# Fitting a nanobody to a helical surface

The surface covered by this nanobody consists mostly of helices, where acidic side chains mix with nonpolar ones, plus a short loop. It belongs to a nucleotidyltransferase substrate binding protein from Pseudomonadota. All structures and outcomes here are computed predictions, not verified by measurement.

Target sequence: MSLNFDPMARCIHTLEESLSHLDRCDSSEILHEVFRNAVIKGFELTLEISGKALRKSLQEYTGNPGAVNKLVFKDLFRHAARHEIMTIEEVERWFAYRDSRNDTAHDYGEQFATEVMGMIRTFVKDARHLHRVLEERHGASPKA

Starting nanobody: EVQLVESGGGLVQAGGSLRLSCVASGITISNRRMAWYRQPPGNERDWVATISDSGTMYADSVKGRFTVSRDNAKNTLYLQMNSLEPEDTATYYCWDRRTKIWGQGTLVTVSS

Predicted starting complex, target first:
């Protein structure tokens, strides 16, 4: 049975498009803030969908899918390393991505936004790599 | 009271290296999410690097050249900066996410 990772691919593509628009905006324009917010939201959505995609993949490797259903986000990525889906270095980056999101939004909002913007290109590469690995291991033939 | 004190800045030629220190008091830095930021002259403060229990993260502009680390016994955060470029000229600040306290900064000037 093949798994469908198109929702993850669409999140990554939408994030990339938002970043492309931001790169073309003059920083003095109101649209710059709009696209920056879109990039930040795209980061959060892609992070969430990546965890869901990884969970679906791990359920195919184990004889106990129920145990995988109970794993929290970081445990999913620890299991990914054990199954050689990603390297330990990649897992550490995914932990850092998760931790960057997990705080109150009030006064830290600008620091969070600045951090996301500073690391977003590495995040996109990591998400694309994860998507590629999941497709190679579980994806259906790409054509109907 | 919580205090963060940066040191190690100075004048260095392009291609050179510097190691910045941030000594913390009033908090224990182990297992905390802490970061380095920098403010180039006339510009906004930019994120440089973060260290947490989960590992380290670097801005794309410094990745491969800078390394953040900490010595829990000395309660000190470090930023090792290699292959410095004139664009790295800035005042560097350490920051603690939990308390939202900034250090006073240390100036790094990279001459061409």
């Amino acid at each position: 049975m093949s798994l469908n990772f198109d929702p993850m691919a669409r999140c990554i593509h939408t994030l990339e498009e938002s970043l492309s628009h931001l790169d073309r905006c003059d920083s003095s324009e109101i649209l710059h803030e709009v696209f920056r917010n879109a990039v930040i939201k795209g980061f959060e959505l892609t992070l969430e969908i990546s965890g869901k995609a990884l969970r679906k993949s791990l359920q195919e490797y184990t004889g106990n899918p129920g145990a995988v259903n109970k794993l929290v986000f970081k445990d999913l990525f620890r299991h990914a390393a054990r199954h050689e889906i990603m390297t330990i270095e990649e897992v550490e980056r995914w932990f850092a991505y998760r931790d960057s999101r997990n705080d109150t939004a009030h006064d830290y909002g600008e620091q969070f936004a600045t951090e996301v913007m500073g690391m977003i290109r590495t995040f996109v590469k990591d998400a694309r790599h994860l998507h590629r690995v999941l497709e190679e291991r579980h994806g259906a033939s790409p054509k109907a | 009271e919580v205090q963060l004190v940066e040191s190690g800045g100075g004048l260095v030629q392009a291609g050179g290296s510097l190691r910045l220190s941030c000594v913390a008091s009033g908090i224990t830095i182990s297992n905390r999410r802490m970061a380095w930021y920098r403010q180039p002259p006339g510009n906004e403060r930019d994120w440089v690097a973060t260290i947490s229990d989960s590992g380290t993260m670097y801005a794309d502009s410094v990745k491969g050249r800078f390394t953040v680390s900490r010595d829990n016994a000395k309660n000190t955060l470090y930023l090792q900066m290699n292959s410095l470029e004139p664009e790295d000229t800035a005042t560097y600040y350490c920051w603690d996410r939990r308390t939202k306290i900034w250090g006073q900064g240390t100036l790094v000037t990279v001459s061409s």

Numbering runs sequentially along each chain and follows no antibody scheme. Every replacement is in the binder, and target residues are identified as such. Each mutant is made from, and compared with, the working design, meaning the best so far.

## The CDR loops and the acidic center

What do Arg33Tyr in CDR1 and Ser52Phe and Ser54Gly in CDR2 do together?

Prediction: The mutant ranks far worse and has no reliable pose. It gives up Arg33's salt bridge to target Glu115 and Ser54's hydrogen bonds to target Lys74 and Asp99. Phenylalanine may also crowd position 52, but the causes cannot be separated.

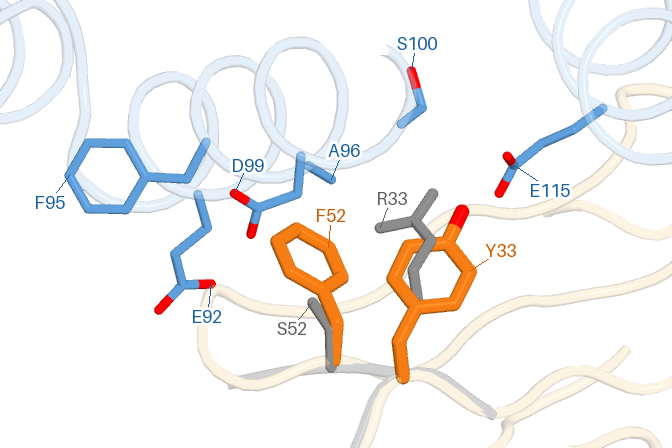
Arg33Tyr and Ser52Phe laid onto the earlier pose, with old side chains gray, new ones orange and target residues, including Asp99 and Glu115, blue. Throughout, dashed lines are the polar contacts of just the one model drawn; a bond that most other predictions lack is treated as absent in the text.

How does Arg33Lys fare with Thr50Tyr in CDR2 and Arg97His in CDR3?

Prediction: A much weaker binder is expected, with its placement uncertain. Thr50 originally hydrogen-bonds to target Glu115, and Arg97 to the backbone of target Asp99. Changing both Arg33 and Thr50 may leave that glutamate poorly paired.

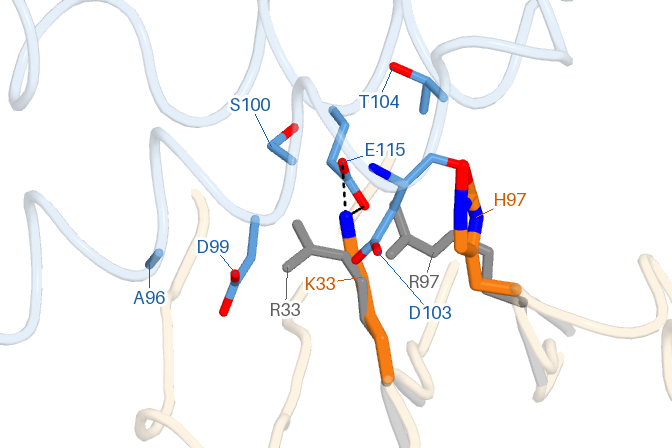
Arg33Lys and Arg97His near target Asp99, Asp103 and Glu115.

What follows from Arg97Pro alone?

Prediction: The ranking is essentially unchanged. Proline loses the hydrogen bond to the backbone of target Asp99, while binder Arg33 gains a salt bridge to target Asp103, which may compensate. The replacement is not kept.

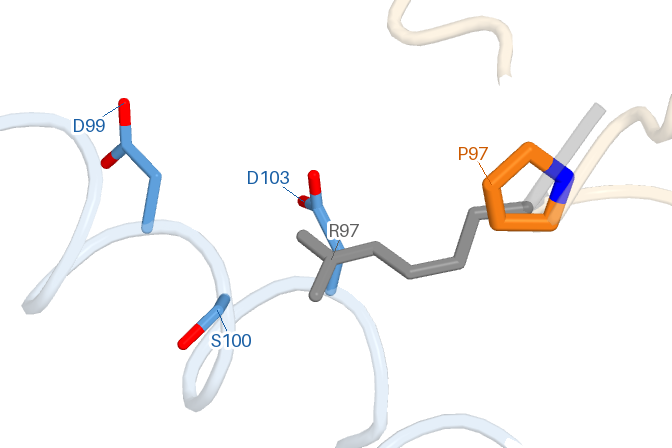
Arg97Pro beside target Asp99, Ser100 and Asp103.

What about Ser54Glu and Tyr58Ile in CDR2, with Arg97Asn?

Prediction: This combination ranks far worse and cannot be placed with confidence. Glutamate would put a negative charge where serine hydrogen-bonds to target Asp99, though any of the three replacements could contribute.

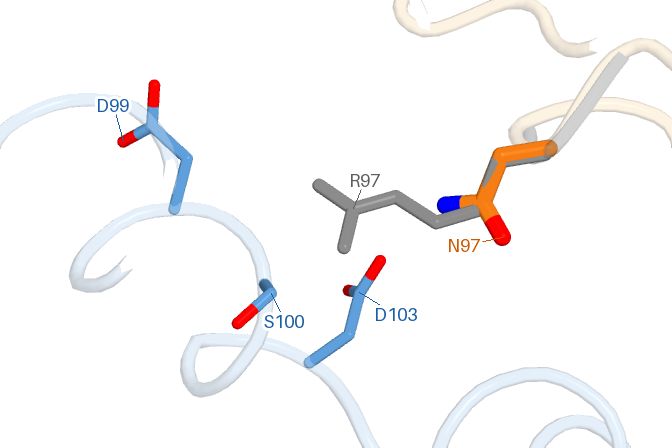
Arg97Asn laid onto the earlier pose, near target Asp99 and Asp103.

How does Ser54Lys compare?

Prediction: It ranks about the same and is set aside. Lysine rests against target Asp99 without serine's hydrogen bonds. A new salt bridge from binder Arg33 to target Asp103 may offset the loss.

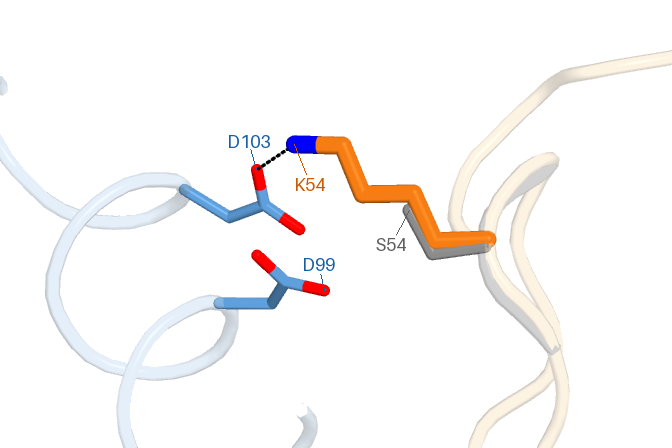
Ser54Lys near target Asp99 and Asp103, with the old binder laid onto the new pose.

What does Arg33Phe do?

Prediction: Expected binding hardly changes, so the starting design stays. The ring lies against target Asp99, Ser100 and Glu115 but cannot form arginine's salt bridge, suggesting that nonpolar contact can substitute for charge here.

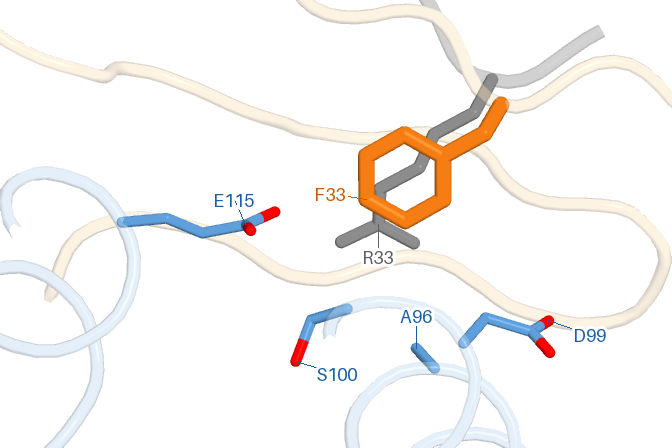
Arg33Phe among target Asp99, Ser100 and Glu115.

## CDR1 and CDR2 along the helices

What is the effect of Asp53Ala, Thr56Arg and Met57Val, all in CDR2?

Prediction: The mutant ranks better and becomes the working design. Where threonine had no stable contact, Arg56 forms a salt bridge with target Glu92. Val57 retains methionine's contacts with target Ala96, Tyr97 and Met119, and Ala53 removes a negative charge near target Asp99. Better charge matching is plausible, although no replacement is tested alone.

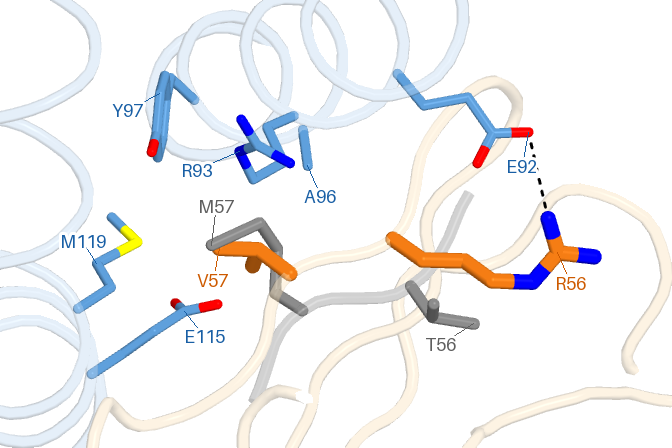
Met57Val and Thr56Arg near target Glu92, Ala96 and Tyr97.

What happens with Arg33Leu?

Prediction: This is expected to be a stronger binder, and it is carried forward. Leucine trades the salt bridge to target Glu115 for packing against it, and still touches target Ser100. Framework Asp60 of the binder gains a salt bridge to target Lys125, so part of the benefit may be indirect.

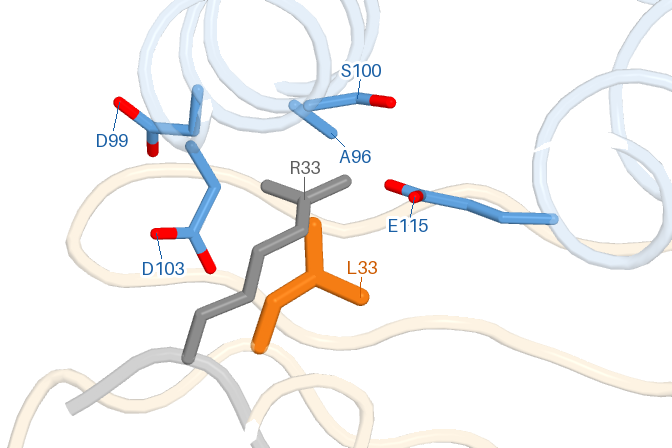
Arg33Leu beside target Ser100 and Glu115.

Where does Tyr58Ser rank?

Prediction: It ranks better and joins the working design. Tyrosine only grazes target Thr122, and serine has no lasting contact, so local contacts do not explain the gain. Elsewhere, binder Tyr37 and Trp47 regain packing on target Gln111 and Thr114 respectively, while CDR2 loses hydrogen bonds.

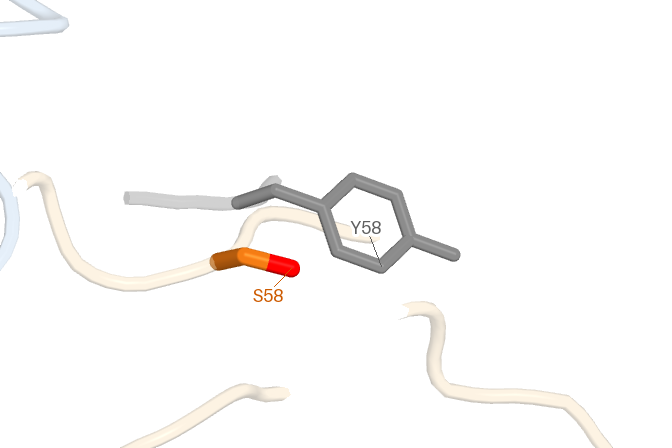
Tyr58Ser, with no target residue close enough to draw.

What comes of Ser52Thr and Ser54Asp with Lys100Asn in CDR3?

Prediction: Stronger binding is expected, and all three are kept. Thr52 preserves the hydrogen bond to target Asp99 and, with its extra methyl group, also touches target Ala96. Asp54 adds a salt bridge to target Lys74 and a backbone hydrogen bond to target Asp99, perhaps outweighing repulsion between the two aspartates. Asn100 exchanges lysine's salt bridge to target Asp107 for contact with target Gln111. Their individual contributions are unknown.

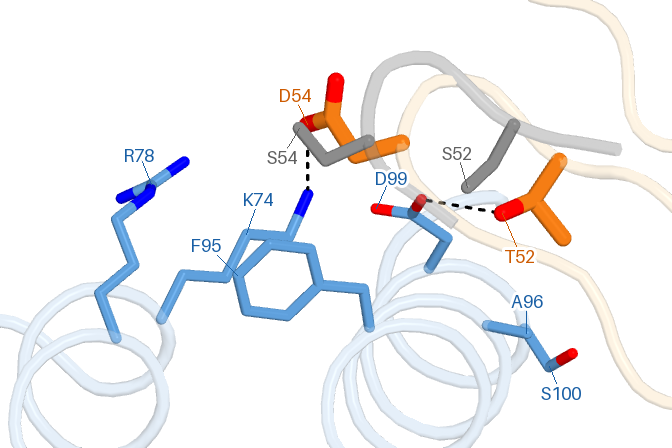
Ser54Asp and Ser52Thr near target Lys74, Ala96 and Asp99.

## The CDR2 turn and its surroundings

What does Arg56Lys do to the ranking?

Prediction: It stays about level, and arginine remains. Lysine keeps the backbone-to-backbone hydrogen bond with target Glu92 and touches it without a salt bridge, suggesting that the bridge is dispensable.

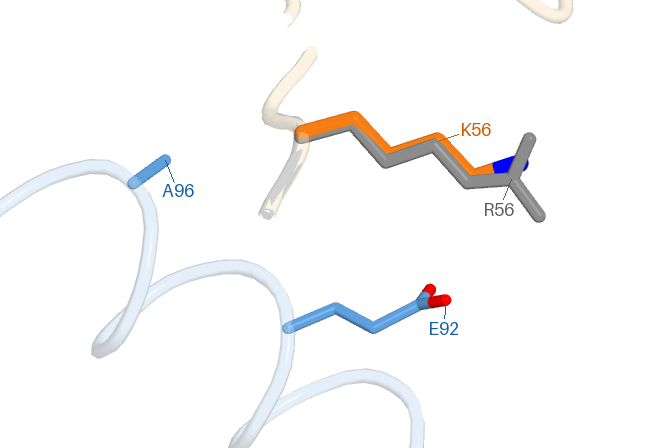
Arg56Lys beside target Glu92 and Ala96.

How do Leu33Ile, Gly55Leu and Val57Gly fare?

Prediction: They rank far worse, yielding no dependable pose. Gly57 lacks the side chain that covers target Ala96 and Tyr97, while Leu55 adds bulk where glycine skims the same helix. Both a cavity and crowding are plausible.

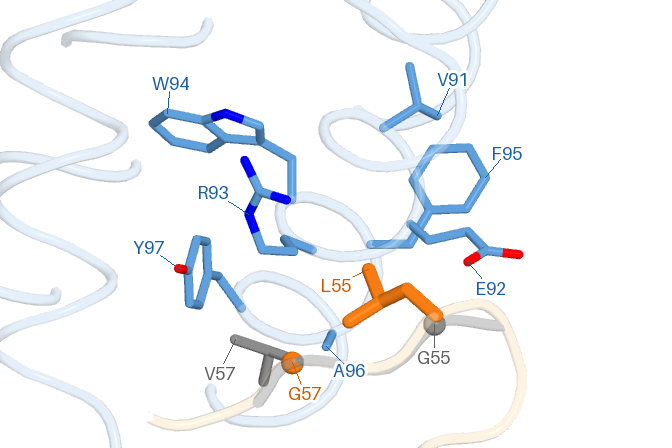
Val57Gly and Gly55Leu laid onto the earlier pose, near target Glu92, Ala96 and Tyr97.

What results from Leu33Met, Thr52Leu and Arg56Lys?

Prediction: The mutant is expected to be a much weaker binder. Leu52 has no hydroxyl to offer target Asp99. The pose shifts, Lys56 loses the backbone bond to target Glu92, and binder Val57 leaves target Tyr97 and Thr122. Since Arg56Lys alone is neutral, the other replacements or the combination are probably responsible.

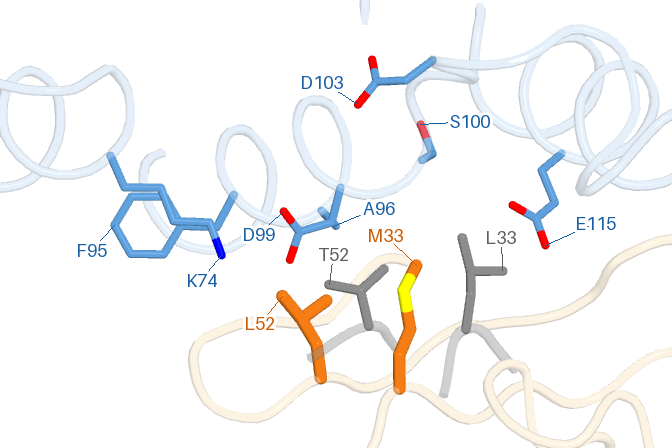
Thr52Leu and Leu33Met near target Ala96, Asp99 and Glu115.

What does Gly55Ser do on its own?

Prediction: It ranks far worse. Serine gains a hydrogen bond to the backbone of target Glu92 and presses on target Phe95 and Ala96, which glycine only brushes. However, binder Asp54 loses contact with target Phe95, and binder Arg56 loses its backbone bond. The turn probably needs glycine's small size or backbone freedom.

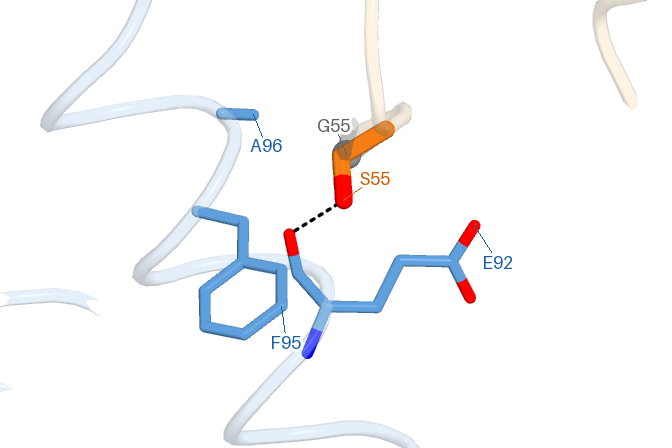
Gly55Ser against target Glu92, Phe95 and Ala96.

What about Thr50Lys, Thr52Tyr and Gly55Met?

Prediction: Binding is expected to be far weaker, and no trustworthy pose emerges. Large side chains replace the threonines that hydrogen-bond to target Glu115 and Asp99. Judging from Gly55Ser, losing the glycine might be enough.

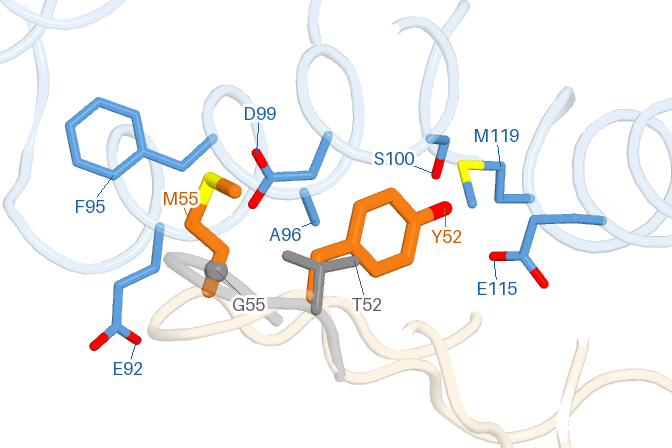
Thr52Tyr and Gly55Met laid onto the earlier pose, near target Phe95, Ala96 and Asp99.

How does Val57Pro perform with Arg98Asp and Asn100Thr in CDR3?

Prediction: This mutant ranks much worse, with its position unresolved. Arg98 forms a salt bridge with target Asp103, which aspartate would probably repel. Proline may also distort the CDR2 backbone.

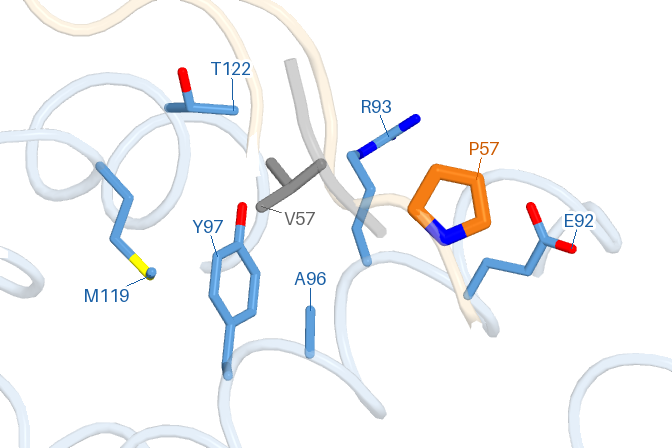
Val57Pro laid onto the earlier pose, near target Arg93, Ala96 and Tyr97.

What follows from Asp54Ser, Arg56Pro and Val57Met?

Prediction: A far weaker binder is expected. The pose moves, and salt bridges to target Lys74, Glu92 and Lys125 disappear. Ser54 and Met57 both occur in the starting design, so suspicion falls on Pro56, which has no amide hydrogen for a backbone bond to target Glu92. The two reversions may also undo earlier gains.

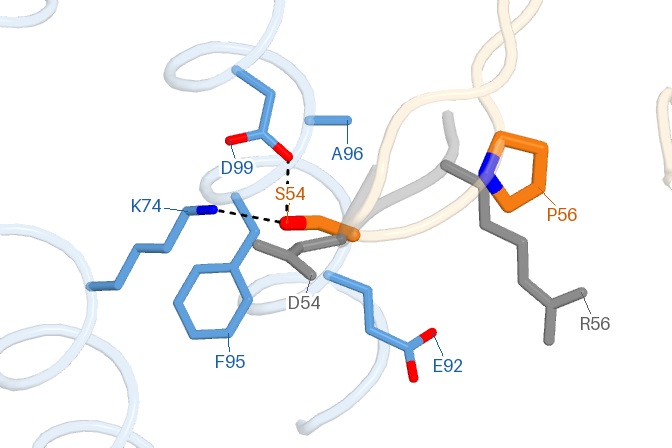
Asp54Ser and Arg56Pro near target Lys74, Glu92 and Asp99.

What do Thr50Val, Gly55Thr and Val57Ile do together?

Prediction: The mutant ranks far worse and lacks a convincing pose. Val50 cannot supply threonine's hydrogen bond to target Glu115, and Thr55 and Ile57 add bulk near the helix. The loss of glycine is again a likely contributor.

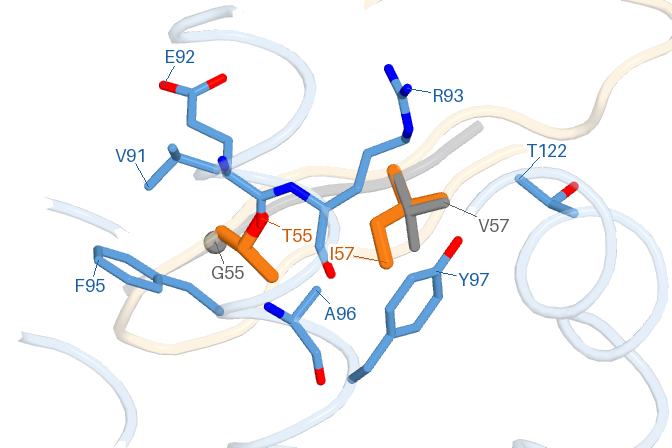
Val57Ile and Gly55Thr laid onto the earlier pose, near target Glu92, Ala96 and Tyr97.

## The whole interface

The best design overall is the working design completed by Ser52Thr, Ser54Asp and Lys100Asn. It also carries Arg33Leu, Asp53Ala, Thr56Arg, Met57Val and Tyr58Ser. It ranks far better than the start, and its interface is predicted with confidence.

Final sequence: EVQLVESGGGLVQAGGSLRLSCVASGITISNRLMAWYRQPPGNERDWVATITADGRVSADSVKGRFTVSRDNAKNTLYLQMNSLEPEDTATYYCWDRRTNIWGQGTLVTVSS

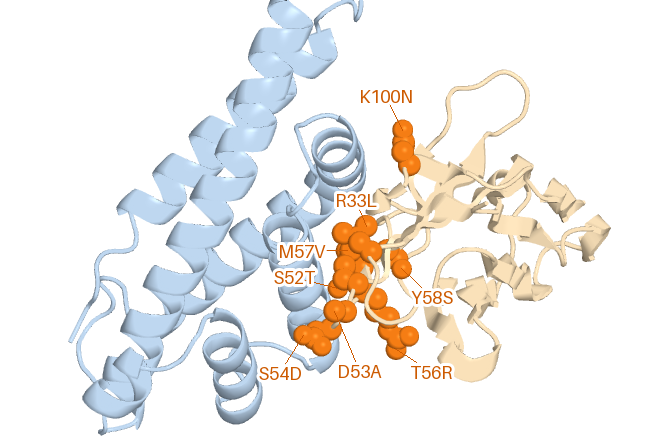
The final complex, with the target pale blue, the binder pale orange and side chains that differ from the start as orange spheres.

The predictions favor a CDR2 that lies close against the target's helices. That means small hydroxyl side chains at binder positions 50 and 52 for target Glu115 and Asp99, glycine at 55, and a compact nonpolar residue at 57 over target Ala96 and Tyr97. Aspartate at 54 pairs with target Lys74, and either arginine or lysine at 56 supports the backbone bond to target Glu92. Of these preferences, glycine has the clearest evidence, as most others rest on combined replacements.

Nearby, the predictions favor leucine over arginine at 33 and serine over tyrosine at 58. In the final model, binder Arg97 and Arg98 meet target Asp107 and Asp103. The binder's framework contributes too, with Trp47 covering target Gly118 and Met119 and Asp60 pairing with target Lys125.

The changes to avoid are a side chain at 55 and, less certainly, bulk at 50 or 52, proline at 56 or 57, and an acid at 98.